Mutating an antibody against carboxymuconolactone decarboxylase

An aspartate on a loop stands out in this largely helical site on the target, carboxymuconolactone decarboxylase, offering an antibody both a negative charge and backbone groups for hydrogen bonding. Every structure and binding effect described here is a computational prediction, not a measurement.

Target sequence: MDAKVDAYKEGMAQMGNELPRVTEAYHAFTGECFADGALNAKQKQLIALGIGLFANNEICTLYHVEEAISSGASDQEIMETAAVAAALGGGHAMSQGVTRLRQALHGKKQIQ

Starting antibody Fv: VH: QVQLQESGPGLVKPSETLSLTCTVSGFSISDDQWHWVRQAPGKGLEWLGVIFSDGRTHYNTPFTSRLTISVDTSKNQFSLKLSSVTAADTAVYYCARVRNYAFAHWGQGTLVTVSS VL: EIVLTQSPDFQSVTPKEKVTITCRASQSVLYKLHWYQQKPDQSPKLLIKHASTLASGIPSRFSGSGSGTDFTLTINSLEAEDAATYYCQQRDTLPYTFGQGTKLEIK

Structure prediction before any mutation:
């Protein structure tokens, strides 16, 4: 168990004492988001892991890798999730570059 | 509808191996995770272990040297073997399935008595 | 290992009364605490998942609350069929563990 994830869990317990209705609503909402449906729990936890990696959120990343393992994710599935997040990281810059930069270059070449 | 049914010998001699099978119907065993839980007479519930669809297992600490959980996808079954049993292993054994992070489906349970 | 301690171990109750059962975890399990009902010679039955969400088909007189380490199961207006043993269970951290149980009997 990662110590940073443990600290997060303790912080959420304290939040539950301070703002119980907010915490209960938050967990009811997230519980429904991660419920088994067309995507099962393992798939949803791997999606959350990818989002945490892309967002560069350490707690989210560590928490959801633990949830993915507990839901049956293999080491290979976890690393493939990292690869998808890495592809989006690259695509984040490239997609804006090939559109936004082209617009800027096009506008610079238009003289009327 | 998902149904779970335990089967196996109800009497096992001390020092021998307890062997049970859980037959799953209404759902494919290859797409989920499958648990064993036991309950000694008059006592509470004790989680024994889990097998995932890829064959990986996690066992409760006291059982790591004696417990084997396995899956047979062709028969839609998973099994428990507990070696070197003693009277302390007398219990009702349940197979269980997790949905939405909780044990939503349980077998009816089978009593296994360890006795000479 | 996360130890779950229920209170009380046993309670004799009158129908239509409110019953409260507590479960304390030795460390935080967030909301990954579940409640089960077990009647004599029957398999456990899921009552509440994630501390407060009723399982399908469970009467609204059952409710759950709590987070982190302290959890409560409440039965508002107890009915005779509620005589059973109740268990809390955490599925946050391996190995998964159950509380020792609370037996309710009807006076």
């Amino acid at each position: 168990m990662d110590a940073k994830v443990d600290a997060y869990k303790e912080g959420m317990a304290q939040m539950g004492n301070e703002l119980p209705r907010v915490t209960e609503a938050y967990h009811a909402f997230t519980g429904e988001c991660f419920a088994d449906g067309a995507l099962n729990a393992k798939q949803k936890q791997l999606i959350a892991l990818g989002i945490g990696l892309f967002a560069n959120n350490e707690i989210c990343t560590l928490y959801h890798v633990e949830e993915a393992i507990s839901s049956g994710a293999s080491d290979q599935e976890i690393m493939e999730t990292a690869a998808v997040a890495a592809a989006l990281g690259g695509g984040h810059a490239m997609s804006q570059g090939v559109t936004r930069l082209r617009q800027a270059l096009h506008g610079k070449k238009q003289i009327q | 509808q998902v149904q779970l049914q335990e089967s196996g010998p109800g009497l096992v001699k001390p020092s021998e191996t307890l062997s049970l099978t859980c037959t799953v119907s209404g759902f494919s065993i290859s797409d989920d995770q499958w648990h064993w839980v036991r309950q000694a007479p008059g006592k509470g519930l004790e989680w024994l272990g889990v097998i995932f669809s890829d064959g990986r297992t996690h066992y409760n600490t006291p059982f790591t040297s004696r417990l084997t959980i396995s899956v047979d996808t062709s028969k839609n079954q998973f099994s428990l073997k507990l070696s070197s049993v003693t009277a302390a292993d007398t219990a009702v054994y349940y197979c269980a399935r997790v949905r939405n992070y909780a044990f939503a489906h349980w077998g009816q349970g089978t009593l296994v008595t360890v006795s000479s | 290992e996360i130890v779950l301690t229920q209170s009380p171990d046993f309670q004799s109750v009158t129908p239509k009364e409110k019953v409260t059962i507590t479960c304390r975890a030795s460390q935080s399990v967030l909301y990954k605490l579940h409640w089960y009902q077990q009647k004599p010679d029957q398999s456990p039955k899921l009552l509440i998942k994630h501390a407060s969400t009723l399982a399908s088909g469970i009467p609204s007189r059952f409710s759950g609350s709590g987070s982190g380490t302290d959890f409560t199961l409440t039965i508002n207006s107890l009915e005779a069929e509620d005589a059973a043993t109740y268990y809390c269970q955490q599925r946050d951290t391996l190995p998964y563990t159950f509380g020792q149980g609370t037996k309710l009997e009807i006076k």

Residues are numbered sequentially along each chain, not by an antibody scheme. Initially, the heavy chain meets the target loops around Asp36 and Gly72, while the light chain covers the helices bearing target Lys9, His27 and Tyr63. Each mutant is compared with the parent sequence, the best design so far, and its mutations are kept only where stated.

1. Heavy-chain p.Arg56Ser + heavy-chain p.Asn100Met + light-chain p.Asp92Tyr is predicted to diminish binding greatly. In the parent sequence, heavy-chain Arg56 hydrogen-bonds to the target backbone at Gly72 and Ala73, heavy-chain Asn100 does so at Asp36, and light-chain Asp92 forms a salt bridge with target Lys9. The mutant cannot be placed reliably, perhaps because these polar side chains disappear together.

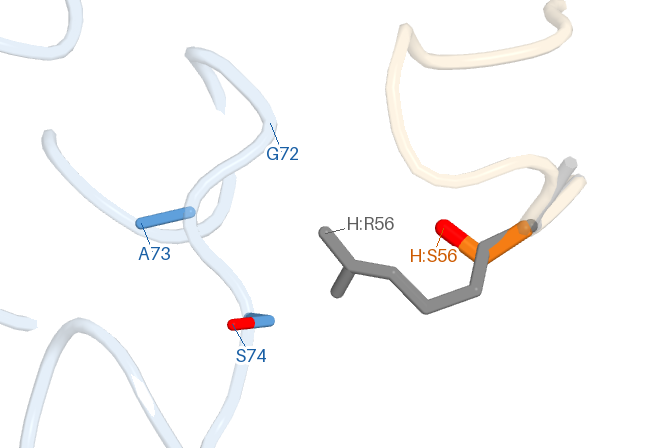
Heavy-chain p.Arg56Ser is overlaid on the parent pose, with the old side chain gray, the new one orange, and target Gly72, Ala73 and Ser74 blue. In every panel, a dashed line is a polar contact in that particular model; the discussion ignores those that don't recur across predictions.

2. Heavy-chain p.Phe52Trp + heavy-chain p.Arg99Gly + light-chain p.Leu30Gly underperforms severely in silico, leaving its pose uncertain. The glycines remove side chains that pair with target Asp36 and rest against target Lys9, Met12 and Tyr63. Tryptophan may also crowd target Ser70 and Gly72, but the effects cannot be separated.

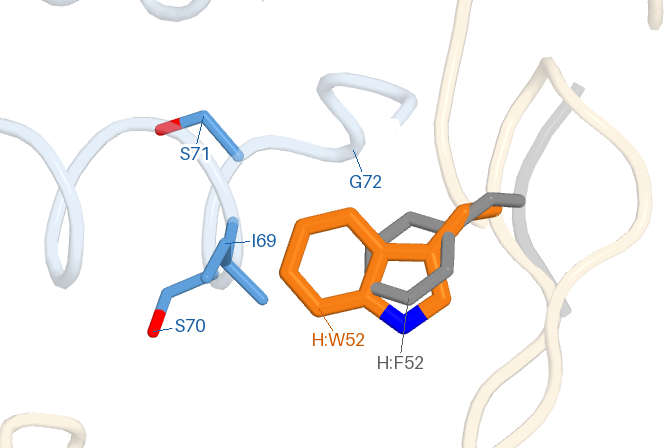
Heavy-chain p.Phe52Trp is superimposed on the parent pose beside target Ile69 through Gly72.

3. With light-chain p.Ser28Gly + p.Arg91Leu, predicted binding is essentially unchanged. Glycine in CDR-L1 gives up hydrogen bonds to target Lys9 and Glu10, while the replaced CDR-L3 arginine only grazes target Ser70. New contacts may compensate: light-chain Thr93 hydrogen-bonds to target Lys9, and light-chain His50 meets target Gly31.

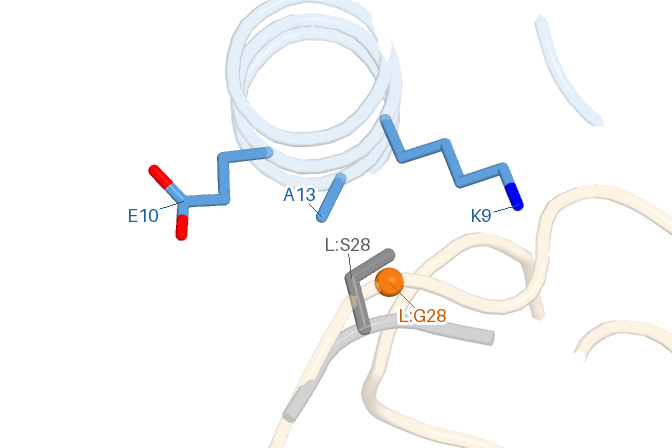
Light-chain p.Ser28Gly appears with target Lys9, Glu10 and Ala13.

4. Heavy-chain p.Phe52Asp + light-chain p.Thr93Ile is computed to be highly unfavorable. The original phenylalanine lies against target Ser70 and Gly72, and the threonine against target Met1. No trustworthy pose emerges, plausibly because a small carboxylate covers little surface and is costly to bury.

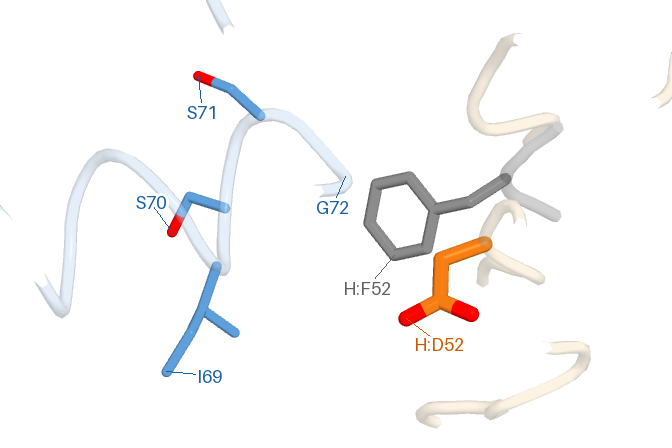
Heavy-chain p.Phe52Asp is drawn beside target Ile69 through Gly72.

5. Heavy-chain p.Asp54Thr + heavy-chain p.Arg56Asp + light-chain p.Leu30Gln sharply reduces predicted binding, with no dependable placement. Heavy-chain Asp54 only brushes target Ser74, so the other changes seem likelier causes. Aspartate cannot donate arginine's hydrogen bonds to the target backbone, and glutamine brings polarity to the patch around target Met12 and Tyr63.

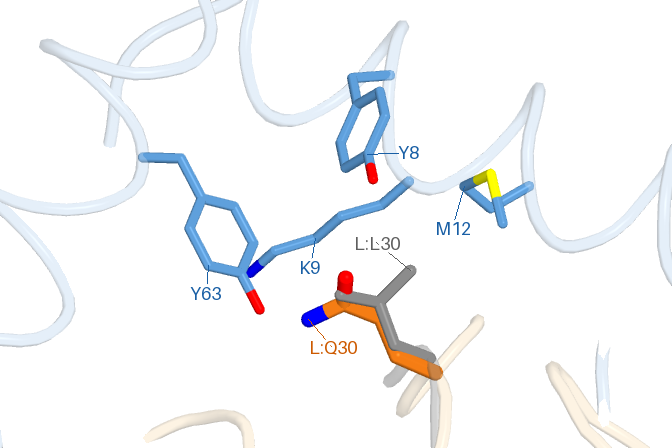
Light-chain p.Leu30Gln is shown with target Tyr8, Lys9, Met12 and Tyr63.

6. With light-chain p.Leu30Gln + p.Tyr31Ser, the modelled interface deteriorates. CDR-L1 gives up both the leucine against target Met12 and the aromatic ring against target His27. The new contacts are uncertain, but polar replacements probably cover this surface less well.

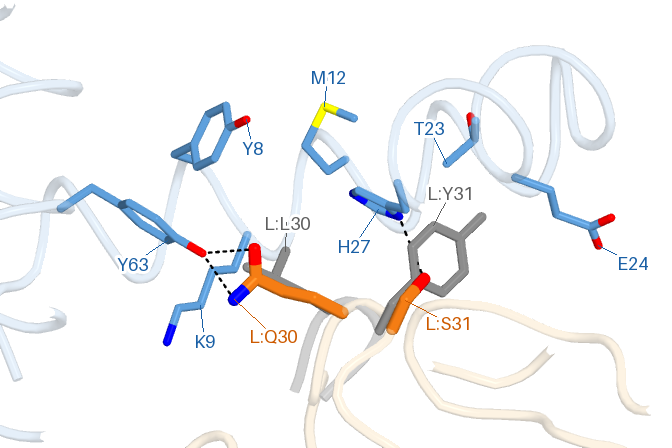
Light-chain p.Leu30Gln + p.Tyr31Ser appears with target residues including Met12, His27 and Tyr63.

7. Heavy-chain p.Gln33Asn + p.Tyr101Asn outperforms the parent sequence in silico, and both mutations are kept. In CDR-H1, glutamine only skims target Ser70 and Ser71, whereas the shorter asparagine hydrogen-bonds to the Ser71 backbone. In CDR-H3, removing tyrosine sacrifices contacts with target Phe34, Ala41 and Gln45. The new bond may outweigh that loss, although neither mutation is tested alone.

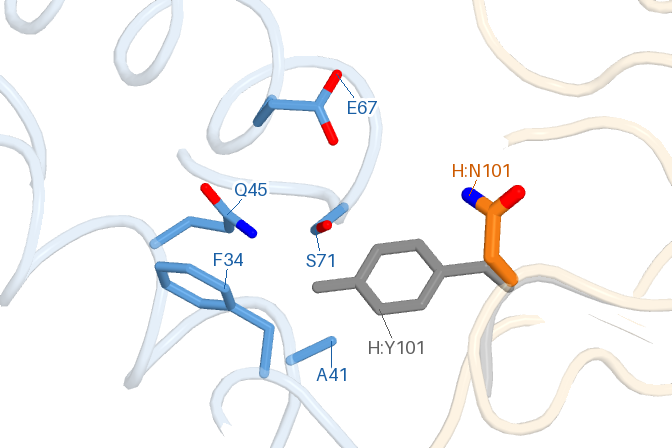
Heavy-chain p.Tyr101Asn is shown with target residues including Phe34, Ala41 and Gln45.

8. Light-chain p.Leu30Phe + p.Leu94Gly leaves predicted binding about the same. Phenylalanine retains leucine's partners and also reaches target Tyr8 and His27, while glycine loses a faint contact with target Ser70. Broader contact need not improve a design.

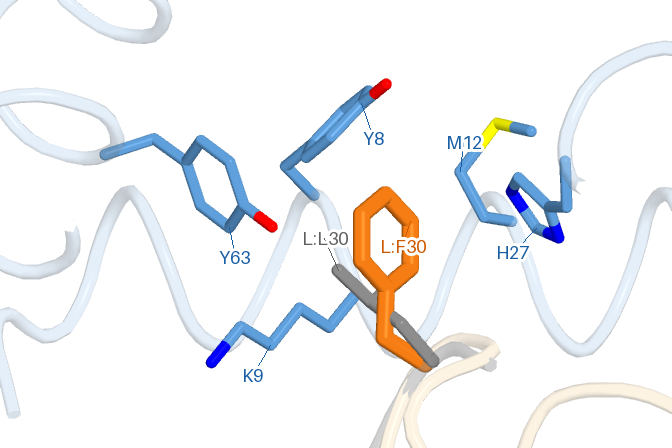
Light-chain p.Leu30Phe sits among target Tyr8, Lys9, Met12, His27 and Tyr63.

9. Heavy-chain p.Asn33Leu + light-chain p.Tyr31Ile is computed to be strongly unfavorable. Leucine's side chain cannot hydrogen-bond to target Ser71, and isoleucine offers target His27 no flat ring. Either loss could explain why no convincing pose appears.

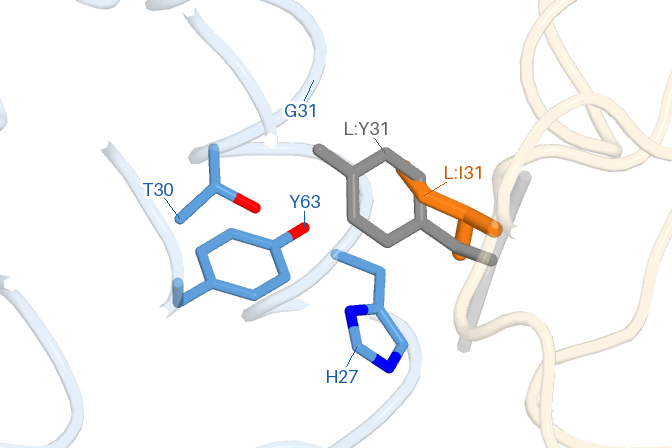
Light-chain p.Tyr31Ile is drawn with target His27, Thr30, Gly31 and Tyr63.

10. For heavy-chain p.Arg99Lys + light-chain p.Leu30Ile + light-chain p.Tyr31Lys, predicted binding is greatly reduced and the pose is unresolved. The first two mutations preserve the positive charge facing target Asp36 and the hydrophobicity facing target Met12, though with altered shapes. The third replaces the ring against target His27 with a flexible cation, possibly the most disruptive change.

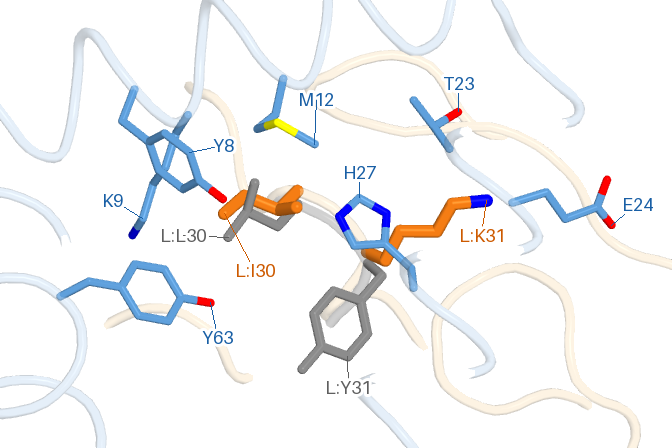
Light-chain p.Leu30Ile + p.Tyr31Lys appears with target residues including Met12, His27 and Tyr63.

11. Heavy-chain p.Arg99Tyr + heavy-chain p.Asn101Tyr + light-chain p.Tyr96Arg is predicted to boost binding and becomes the parent sequence. Heavy-chain Tyr99 still leans on target Asp36, without the salt bridge. Restored heavy-chain Tyr101 nestles against target Phe34 and Ala41 and hydrogen-bonds to Gln45 and the Phe34 backbone. Light-chain Arg96, like its predecessor, hardly reaches target Ser70, but light-chain Arg91 gains a salt bridge to target Glu67. These gains plausibly outweigh the lost charge pair.

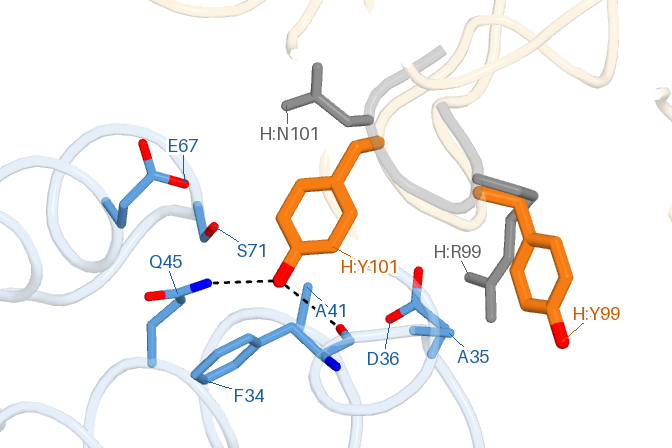
Heavy-chain p.Arg99Tyr + p.Asn101Tyr is shown with target residues including Phe34, Asp36, Ala41 and Gln45.

12. Heavy-chain p.Asn33Val + heavy-chain p.Tyr99Leu + light-chain p.Asp92Glu underperforms by a wide margin in silico. Valine removes the amide bonded to target Ser71, leucine removes the ring against target Asp36, and the longer glutamate may misalign the salt bridge to target Lys9. Without a reliable pose, the cause remains open.

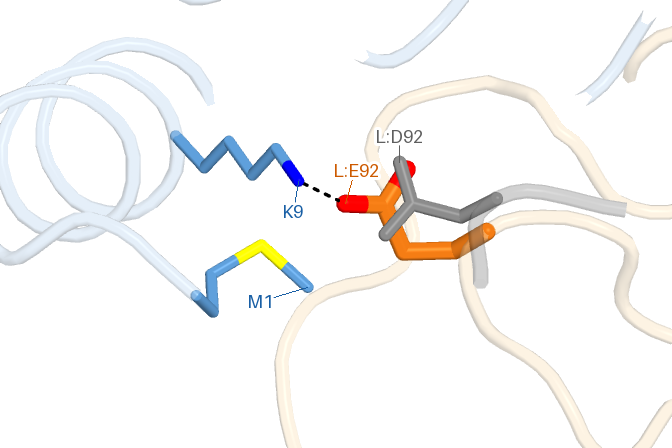
Light-chain p.Asp92Glu is drawn beside target Met1 and Lys9.

13. With light-chain p.Val29Ile + p.Pro95Ile, the modelled interface improves, and both mutations carry forward. Neither position holds a stable target contact before or after, so direct contacts do not explain the gain. Neighboring light-chain Leu94 now settles against target Ser70, suggesting an adjustment in loop shape.

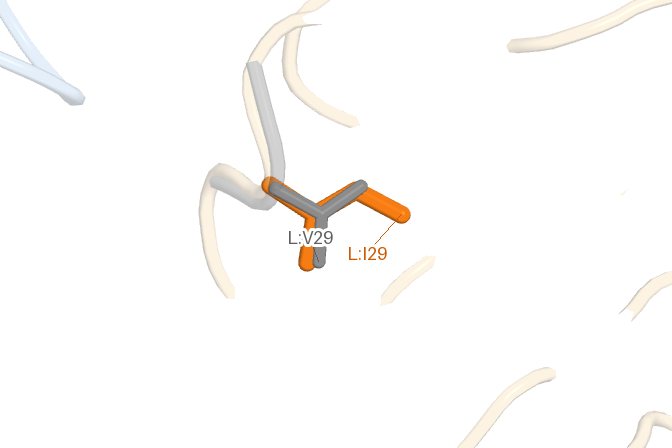
Light-chain p.Val29Ile is shown with no target residue near enough to draw.

14. Light-chain p.Leu30Phe + p.Thr93Leu is predicted to diminish binding. Phenylalanine adds contact with target His27, and the new leucine reaches target Met1. However, target Lys9 loses its hydrogen bond to light-chain Ser28 and its close fit against light-chain Ser28 and Asp92. Since mutant 8 tolerates the same phenylalanine, the accompanying mutation or the changed parent sequence may be responsible.

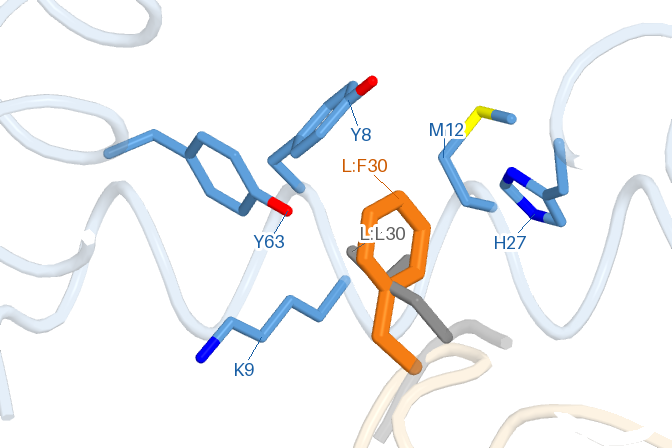
Light-chain p.Leu30Phe appears with target Tyr8, Lys9, Met12, His27 and Tyr63.

15. Heavy-chain p.Phe52Gln + light-chain p.His50Ala is computed to be unfavorable. Glutamine stays against target Gly72 and adds a hydrogen bond to the target Ile69 backbone, but heavy-chain Arg56 no longer rests on target Ser74. Alanine drops a marginal contact with target Gly31. The new bond apparently fails to repay these losses, even with light-chain Asp92 clear of the like-charged target Glu67.

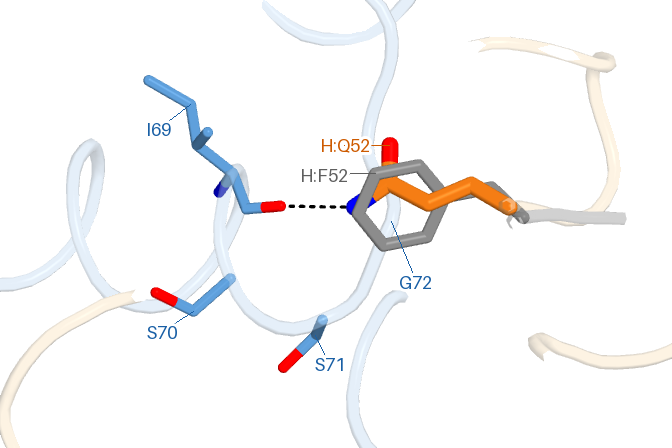
Heavy-chain p.Phe52Gln is drawn beside target Ile69 through Gly72.

The best design overall is mutant 13, which far outperforms the starting antibody in silico, although confidence in its predicted interface is moderate. It carries heavy-chain p.Gln33Asn + p.Arg99Tyr and light-chain p.Val29Ile + p.Pro95Ile + p.Tyr96Arg.

Final sequence: VH: QVQLQESGPGLVKPSETLSLTCTVSGFSISDDNWHWVRQAPGKGLEWLGVIFSDGRTHYNTPFTSRLTISVDTSKNQFSLKLSSVTAADTAVYYCARVYNYAFAHWGQGTLVTVSS VL: EIVLTQSPDFQSVTPKEKVTITCRASQSILYKLHWYQQKPDQSPKLLIKHASTLASGIPSRFSGSGSGTDFTLTINSLEAEDAATYYCQQRDTLIRTFGQGTKLEIK

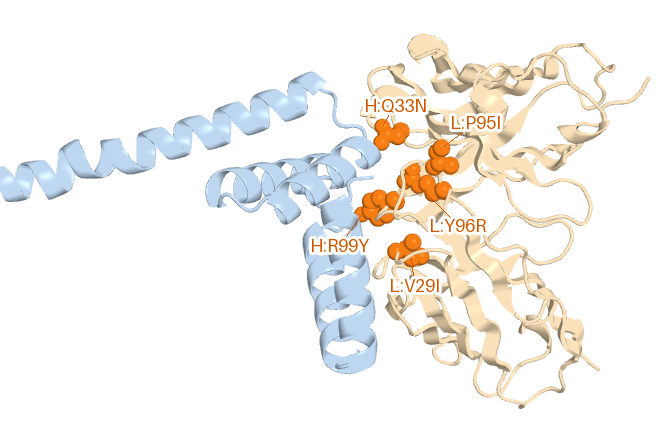
The final complex shows the target in pale blue, the antibody in pale orange, and side chains that differ from the start as orange spheres.

Against the target's loops, the predictions favor backbone hydrogen bonds flanked by aromatic rings. Heavy-chain Asn33, Arg56 and Asn100 supply polar groups for target Ser71, Gly72 and Asp36, respectively. Heavy-chain Phe52, Tyr99 and Tyr101 cover target Gly72, Asp36 and Phe34, though neither tyrosine appears indispensable.

Along the helices, they favor a hydrophobic residue at light-chain position 30 near target Met12 and an aromatic one at 31 against target His27. Complementary charges complete the modelled fit: light-chain Lys32 and Arg91 pair with target Glu67, and light-chain Asp92 with target Lys9. The isoleucines at light-chain 29 and 95 may help indirectly.

The predictions disfavor polar residues at heavy-chain 52 or light-chain 30, aliphatic residues at heavy-chain 33, and removal of heavy-chain Arg56 or light-chain Tyr31. Because every mutant combines several mutations, each of these preferences remains an inference.